# Tuning a minibinder against a DUF4313 protein

Our target was a DUF4313 domain-containing protein from Eubacteriales.

Target sequence: MALLEVRTEWAVYKDCFLQVARYQADNSRAIEIWNNEEGPIARITVYIAGSGLAEDETVIDTNNCPWAMELIKQHGFGQATGRMVRSGYCTYPVVKLDIEKIGEYLEVA

Starting binder: MSPKKKAKLELKEVYKKAKDEPKAMRVYNFIKKRFLYDDSDDDDGYVLESFKSSVKWILKVLQ

Predicted starting complex, target first:
């Protein structure tokens, strides 16, 4: 299991790992960052109805996690598709995920 | 009762246990924000799995 360092607006968390679940509405991936000492740190995805996502795409919550796109790029978790989705006053990038790379950072039993 | 409604009731009980422990309260507030302020529909499977994992973590802290 690979570990990552997460630099948020407030703190640096070392030895983080990922958890991936599925949003019930469209079966898109919900990605969370966890740390054994601090528990859940962040959910870097957001569900937006009607986003029309491909199987390997998700929407990144850049409003609550402004650092998330840099983290994704640094670790190769995915690549911005160039498409944005609007909800309220915010727009959010759609990212095509690298499922195999993400798999390296999942918690192992 | 729907899984989301059951989770909200459980969250009330979690608060009672966690309110005096700052580390547990941080995770409680994370759950509350992500479950109550997300635009997710009822019965979102992610909500259940993330909720369960986070509650287990809080209870572990309180041991």
């Amino acid at each position: 299991m690979a570990l990552l360092e997460v630099r948020t607006e407030w703190a640096v968390y070392k030895d983080c790992f990922l958890q991936v679940a599925r949003y019930q509405a469209d079966n898109s991936r919900a990605i969370e960052i966890w740390n054994n000492e601090e528990g859940p740190i962040a959910r870097i995805t957001v569900y937006i109805a009607g986003s029309g996502l491909a199987e390997d795409e998700t929407v990144i919550d850049t409003n609550n996690c402004p650092w998330a796109m840099e983290l994704i790029k640094q670790h190769g978790f995915g690549q911005a598709t160039g498409r944005m989705v609007r909800s309220g006053y915010c727009t959010y990038p759609v990212v095509k995920l690298d499922i195999e790379k993400i798999g390296e950072y999942l918690e192992v039993a | 009762m729907s899984p989301k409604k059951k989770a909200k009731l459980e969250l009330k009980e979690v608060y009672k246990k966690a309110k005096d422990e700052p580390k547990a309260m941080r995770v409680y507030n994370f759950i509350k924000k992500r479950f109550l302020y997300d635009d997710s529909d009822d019965d979102d499977g992610y909500v259940l799995e993330s909720f369960k994992s986070s509650v287990k973590w809080i209870l572990k802290v309180l041991q």

Every structure and outcome here came from a model's prediction, not from an experiment.

## The helices along the target's strands

We begin with R26Y. In the binder's second helix, Arg26 formed a salt bridge with target Glu38 and hydrogen-bonded to the backbone there and at Pro40. The R26Y variant was predicted to lose much of its affinity, so the start remained our working design. The variant could not be placed reliably, perhaps because tyrosine offered that acidic patch no positive charge.

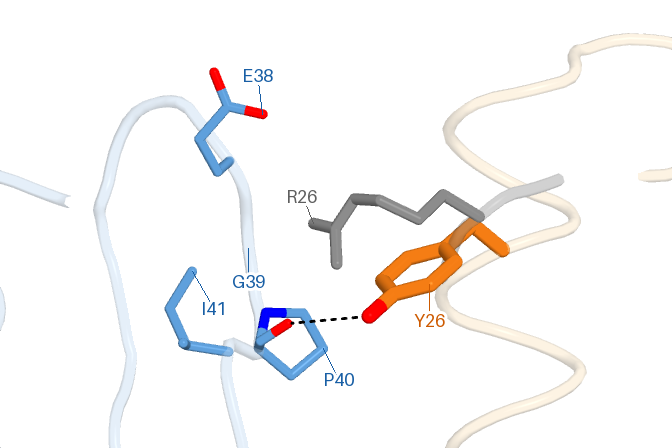
R26Y, with the old side chain in gray, the new one in orange, and target Glu38, Gly39, Pro40 and Ile41 in blue. These views use one predicted model apiece and draw its polar contacts as dashes; the text counts only contacts that most of the models share.

Next came W57A, in the third helix. Binder Trp57 lay against target Trp34, Glu38 and Gly39 and hydrogen-bonded to the Asn36 backbone. Compared with the working design, W57A produced far looser predicted binding and was dropped. No dependable binding mode emerged; a methyl group probably left too much space unfilled.

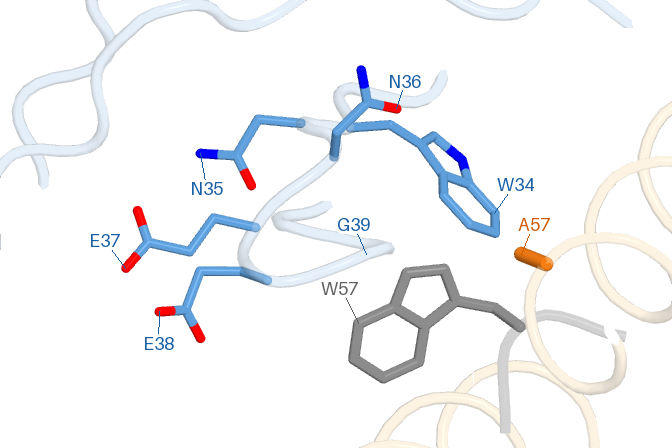
W57A beside target Trp34, Asn36, Glu38 and Gly39.

W57L put leucine in place of that same ring against target Trp34. What it produced was much weaker modelled binding, and it too was dropped. The complex was again uncertain, suggesting that hydrophobic character alone was insufficient here.

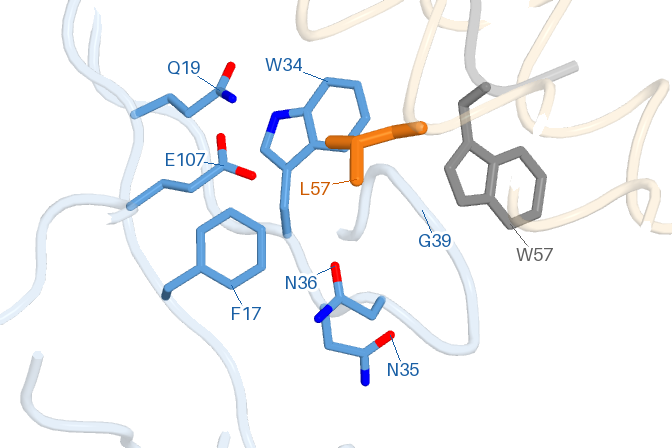
W57L with target Phe17, Gln19, Trp34 and Gly39.

W57K then exchanged the tryptophan for a long, charged side chain. Predicted engagement of the target waned sharply, so Trp57 stayed. With no trustworthy structure, we can only infer that lysine substituted poorly for a flat ring.

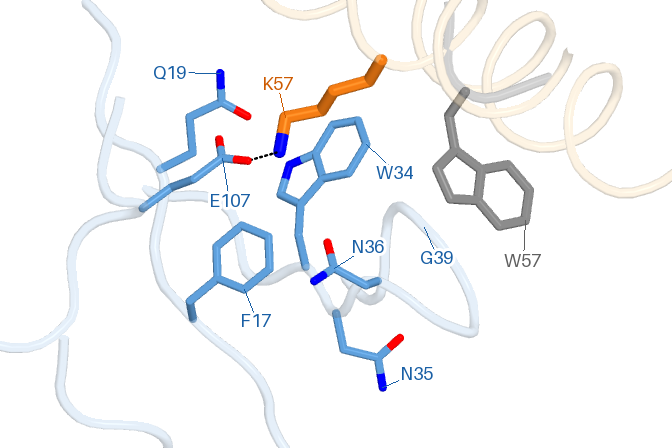
W57K with target Phe17, Gln19, Trp34 and Gly39.

## The connecting loop and its flanking helices

D39M changed a binder loop aspartate that had no lasting contact with the target. The variant kept roughly the same predicted affinity and was not adopted. Methionine found no steady partner either, which probably explained the indifference.

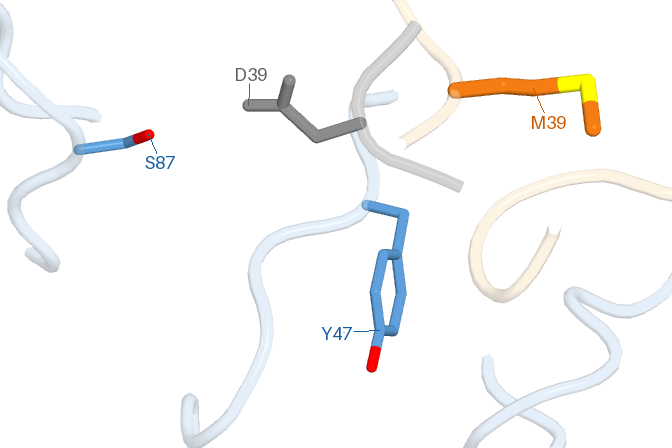
D39M with target Tyr47 and Ser87.

Back in the second helix, K23Y replaced a lysine that hydrogen-bonded to the backbone of target Glu37. Against the working design, it gave far looser computed binding and was set aside. The binder's placement became unclear; a rigid ring may have been unable to mimic lysine's flexible, charged reach.

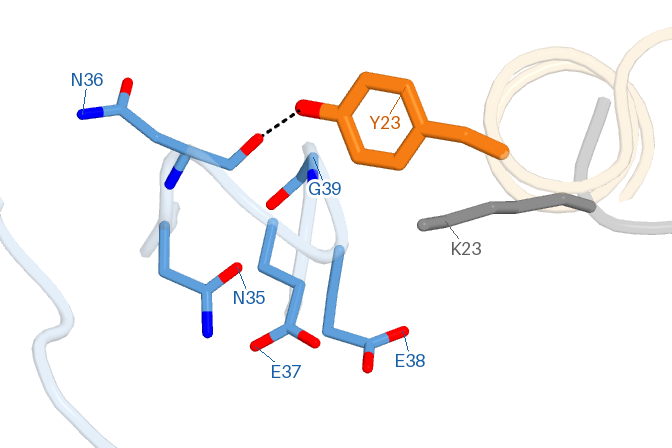
K23Y near target Asn36, Glu37 and Glu38.

The next step combined R26Y, E49L and S53M. Binder Arg26 paired with target Glu38, while Glu49 grazed target Ala21 and Ser53 rested on target Trp34. What the trio produced was much weaker predicted binding, and none was retained. No convincing complex appeared. R26Y had been very costly alone, so we learned little about its companions.

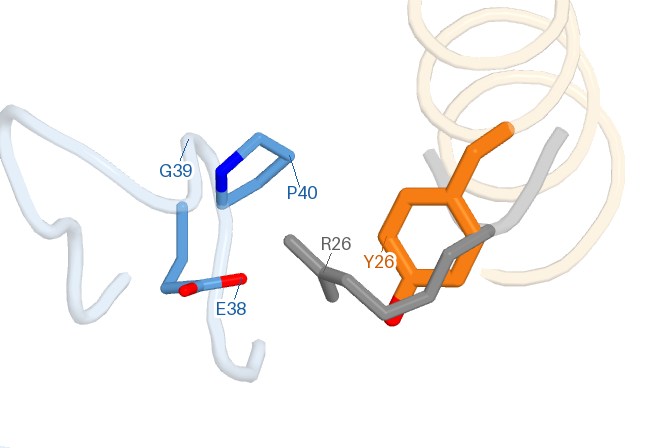
R26Y, from the combined step, with target Glu38, Gly39 and Pro40.

W57F returned to the binder tryptophan lying against target Trp34, Glu38 and Gly39. Predicted engagement intensified, and this became the working design. Phenylalanine preserved that packing without the hydrogen bond to target Asn36. Elsewhere, binder Phe30, Asp44 and Val47 gained contacts with target Glu32, Tyr47 and Arg43, respectively. Given the alanine, leucine and lysine results, an aromatic ring seemed to be the requirement, and the smaller ring may have let the binder settle closer.

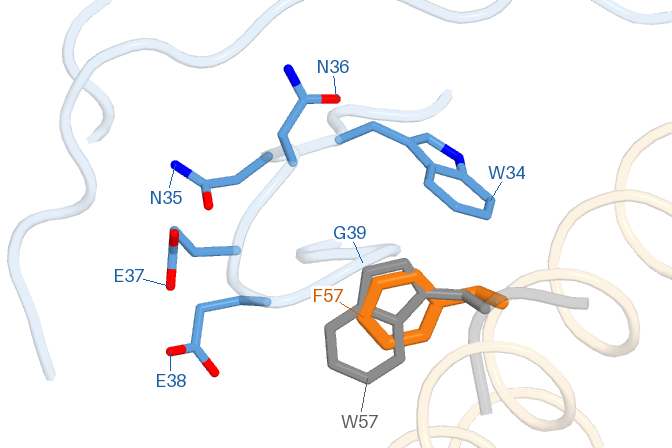
W57F beside target Trp34, Asn36, Glu38 and Gly39.

## Around the target's Gln24 loop

D44N removed the charge from a binder loop residue touching target Ala25 and Tyr47. The variant essentially kept its computed affinity, and Asp44 stayed. Asparagine still leaned on target Tyr47, though not Ala25, so the charge apparently mattered little.

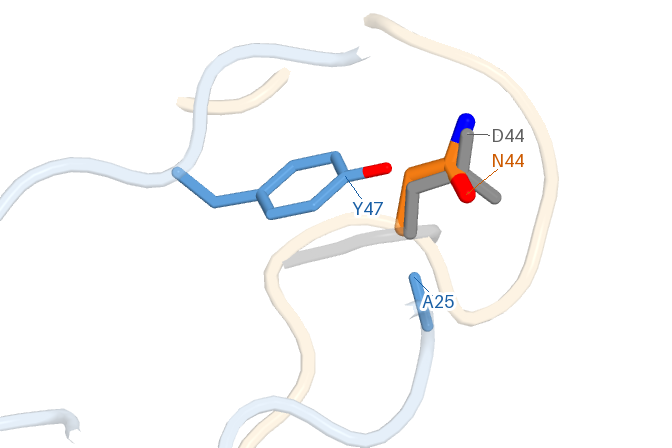
D44N with target Ala25 and Tyr47.

Y46F took the hydroxyl off binder Tyr46, which lay against target Gln24 and shared a backbone hydrogen bond with it. Compared with the working design, it produced tighter predicted binding and was carried forward. Phenylalanine made the same contacts, while binder Asp44 slipped off target Ala25. The contacts did not explain the gain.

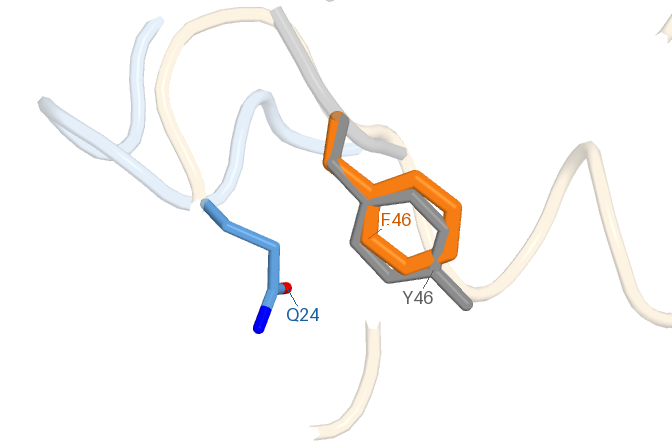
Y46F beside target Gln24.

R34N, V47P and S53R arrived together. Binder Arg34 sat against the like-charged target Arg43; Val47 touched target Tyr23, Ala30 and Arg43; and Ser53 hydrogen-bonded to target Gln19 while touching Trp34. What the set produced was tighter modelled binding, and all three joined the working design.

Binder Asn34 now hydrogen-bonded through its backbone to target Arg43, Pro47 kept valine's contacts, and Arg53 added packing against target Gln19 and a hydrogen bond to the Val20 backbone. Binder Phe30 and Phe35 picked up target Ile41 and Arg43, respectively. Target Gln24 traded binder Phe46 for Asp44 as its backbone partner, and binder Glu49 left target Ala21. Less repulsion, a stiffer loop or arginine's reach could each have helped, but none was tested alone.

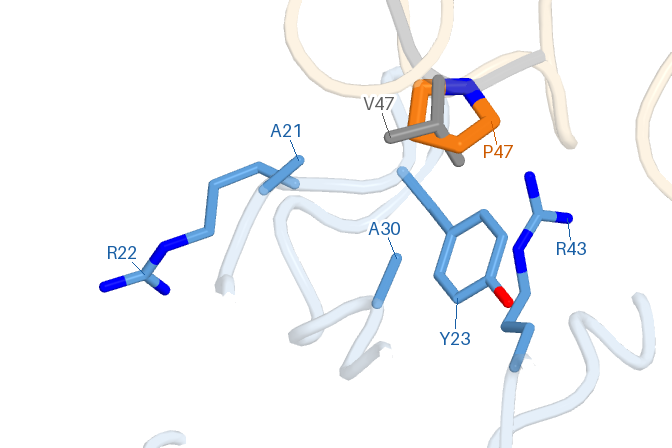
V47P with target Tyr23, Ala30 and Arg43.

G45P changed a binder loop glycine that only brushed target Tyr23 and Tyr47. Predicted engagement waned steeply, so glycine remained. Proline rested on target Tyr47, but binder Phe30, Asp44 and Pro47 lost their respective contacts with target Ile41, Tyr47 and Arg43. The loop probably needed a backbone shape that proline could not adopt.

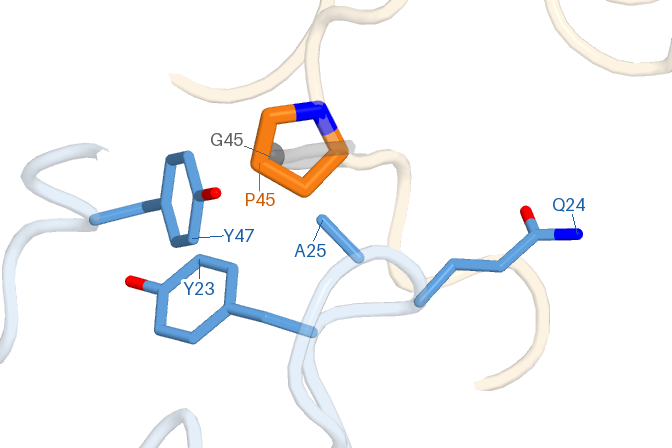
G45P among target Tyr23, Gln24, Ala25 and Tyr47.

## The target's charged strand residues

R26K revisited the binder arginine that gripped target Glu38 and the nearby backbone. The variant held about the same predicted affinity, and Arg26 stayed. Lysine preserved only the salt bridge, and binder Asn34 lost its packing against target Arg43. Alongside the tyrosine result, this suggested that positive charge mattered more than the backbone bonds.

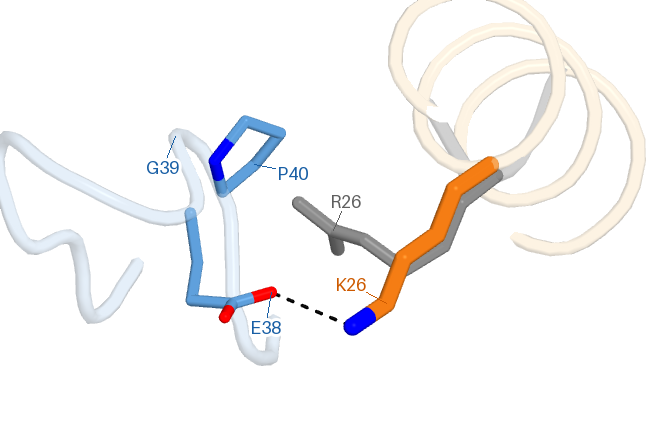
R26K with target Glu38, Gly39 and Pro40.

Then came F35Y, D43F and R53K. Binder Phe35 lay on target Arg43, Asp43 skimmed target Gln24, and Arg53 engaged target Gln19, Val20 and Trp34. Relative to the working design, the combination produced far looser computed binding and was discarded. Tyrosine hydrogen-bonded to target Glu32 and the new phenylalanine met target Gln24, but lysine held only target Trp34. Binder Ser50 also lost its bond to target Glu32, and Pro47 left target Arg43. The lost hydrogen bonds may have mattered, though no single mutation could be blamed.

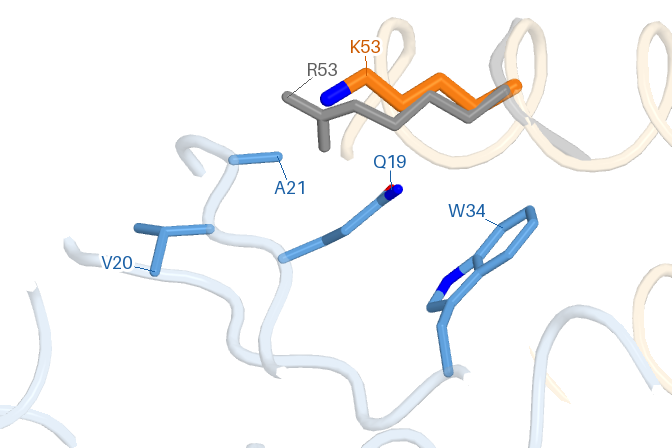
R53K with target Gln19, Val20, Ala21 and Trp34.

F35I, on its own, replaced the binder ring resting on target Arg43. What it produced was tighter predicted binding, giving us a new working design. Isoleucine merely grazed target Glu32, and binder Pro47 lost contact with target Arg43, so the contacts offered no clear reason. A smaller side chain may simply have fitted more comfortably.

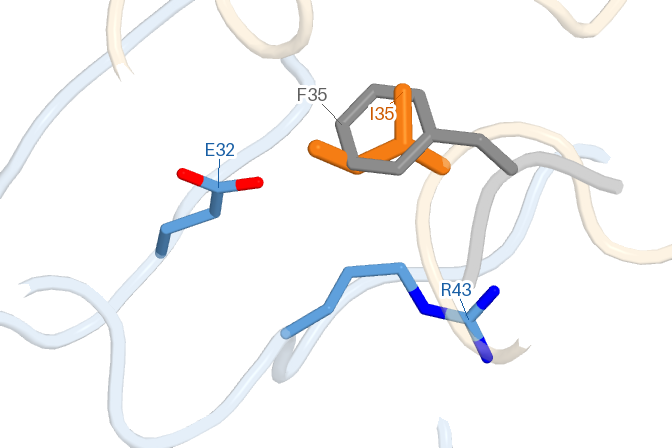
F35I with target Glu32 and Arg43.

Another step joined K23N, I35N and D43G. Binder Lys23 bonded to the target's Glu37 backbone, while Ile35 and Asp43 lightly touched target Glu32 and Gln24, respectively. Predicted engagement waned, and the working design stood. Binder Asn35 and Ser50 gained hydrogen bonds to target Arg43, Pro47 touched it again, and Gly43 still skimmed target Gln24. However, binder Asn23 had no stable partner, and Arg26 lost its bond to target Pro40. Those losses may have outweighed the gains, but the mutations' effects could not be separated.

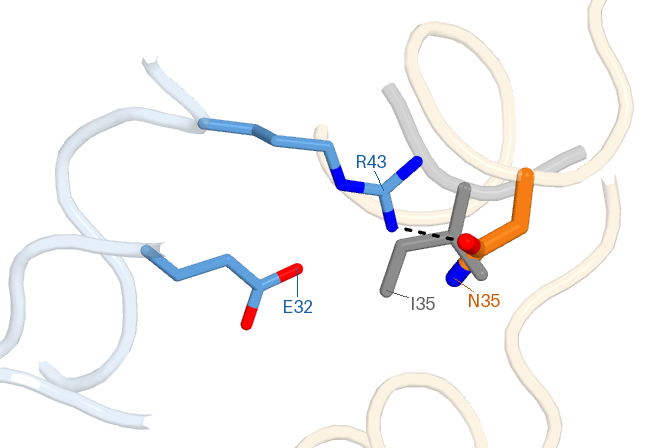
I35N with target Glu32 and Arg43.

## The whole interface

The best design carried R34N, F35I, Y46F, V47P, S53R and W57F. It was predicted to bind far better than the start, with a confidently modelled interface.

Final binder: MSPKKKAKLELKEVYKKAKDEPKAMRVYNFIKKNILYDDSDDDDGFPLESFKRSVKFILKVLQ

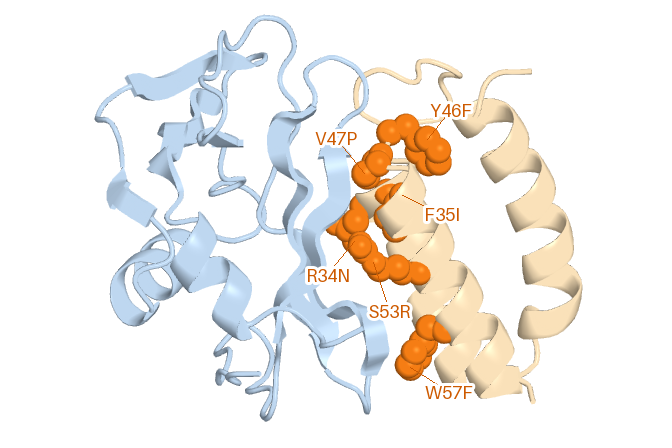
The final complex, with the target in pale blue, the binder in pale orange and side chains differing from the start as orange spheres.

So what did this target want? The predictions favored an aromatic ring at binder position 57, preferably phenylalanine, against target Trp34. They favored arginine or lysine at binder position 26, facing target Glu38, and lysine at 23, reaching target Glu37. Binder Val27 and Phe30 covered target Pro40, and Ser50 bonded to target Glu32, though these were never varied.

They also favored binder Asn34, Pro47 and Arg53 as a group, along with isoleucine at 35 and phenylalanine at 46. Binder Asp44 held the target's Gln24 loop, and asparagine was tolerated there when tried. The changes to avoid in the binder, by these predictions, were a nonaromatic residue at 57, tyrosine in place of the positive charge at 23 or 26, and proline in place of Gly45.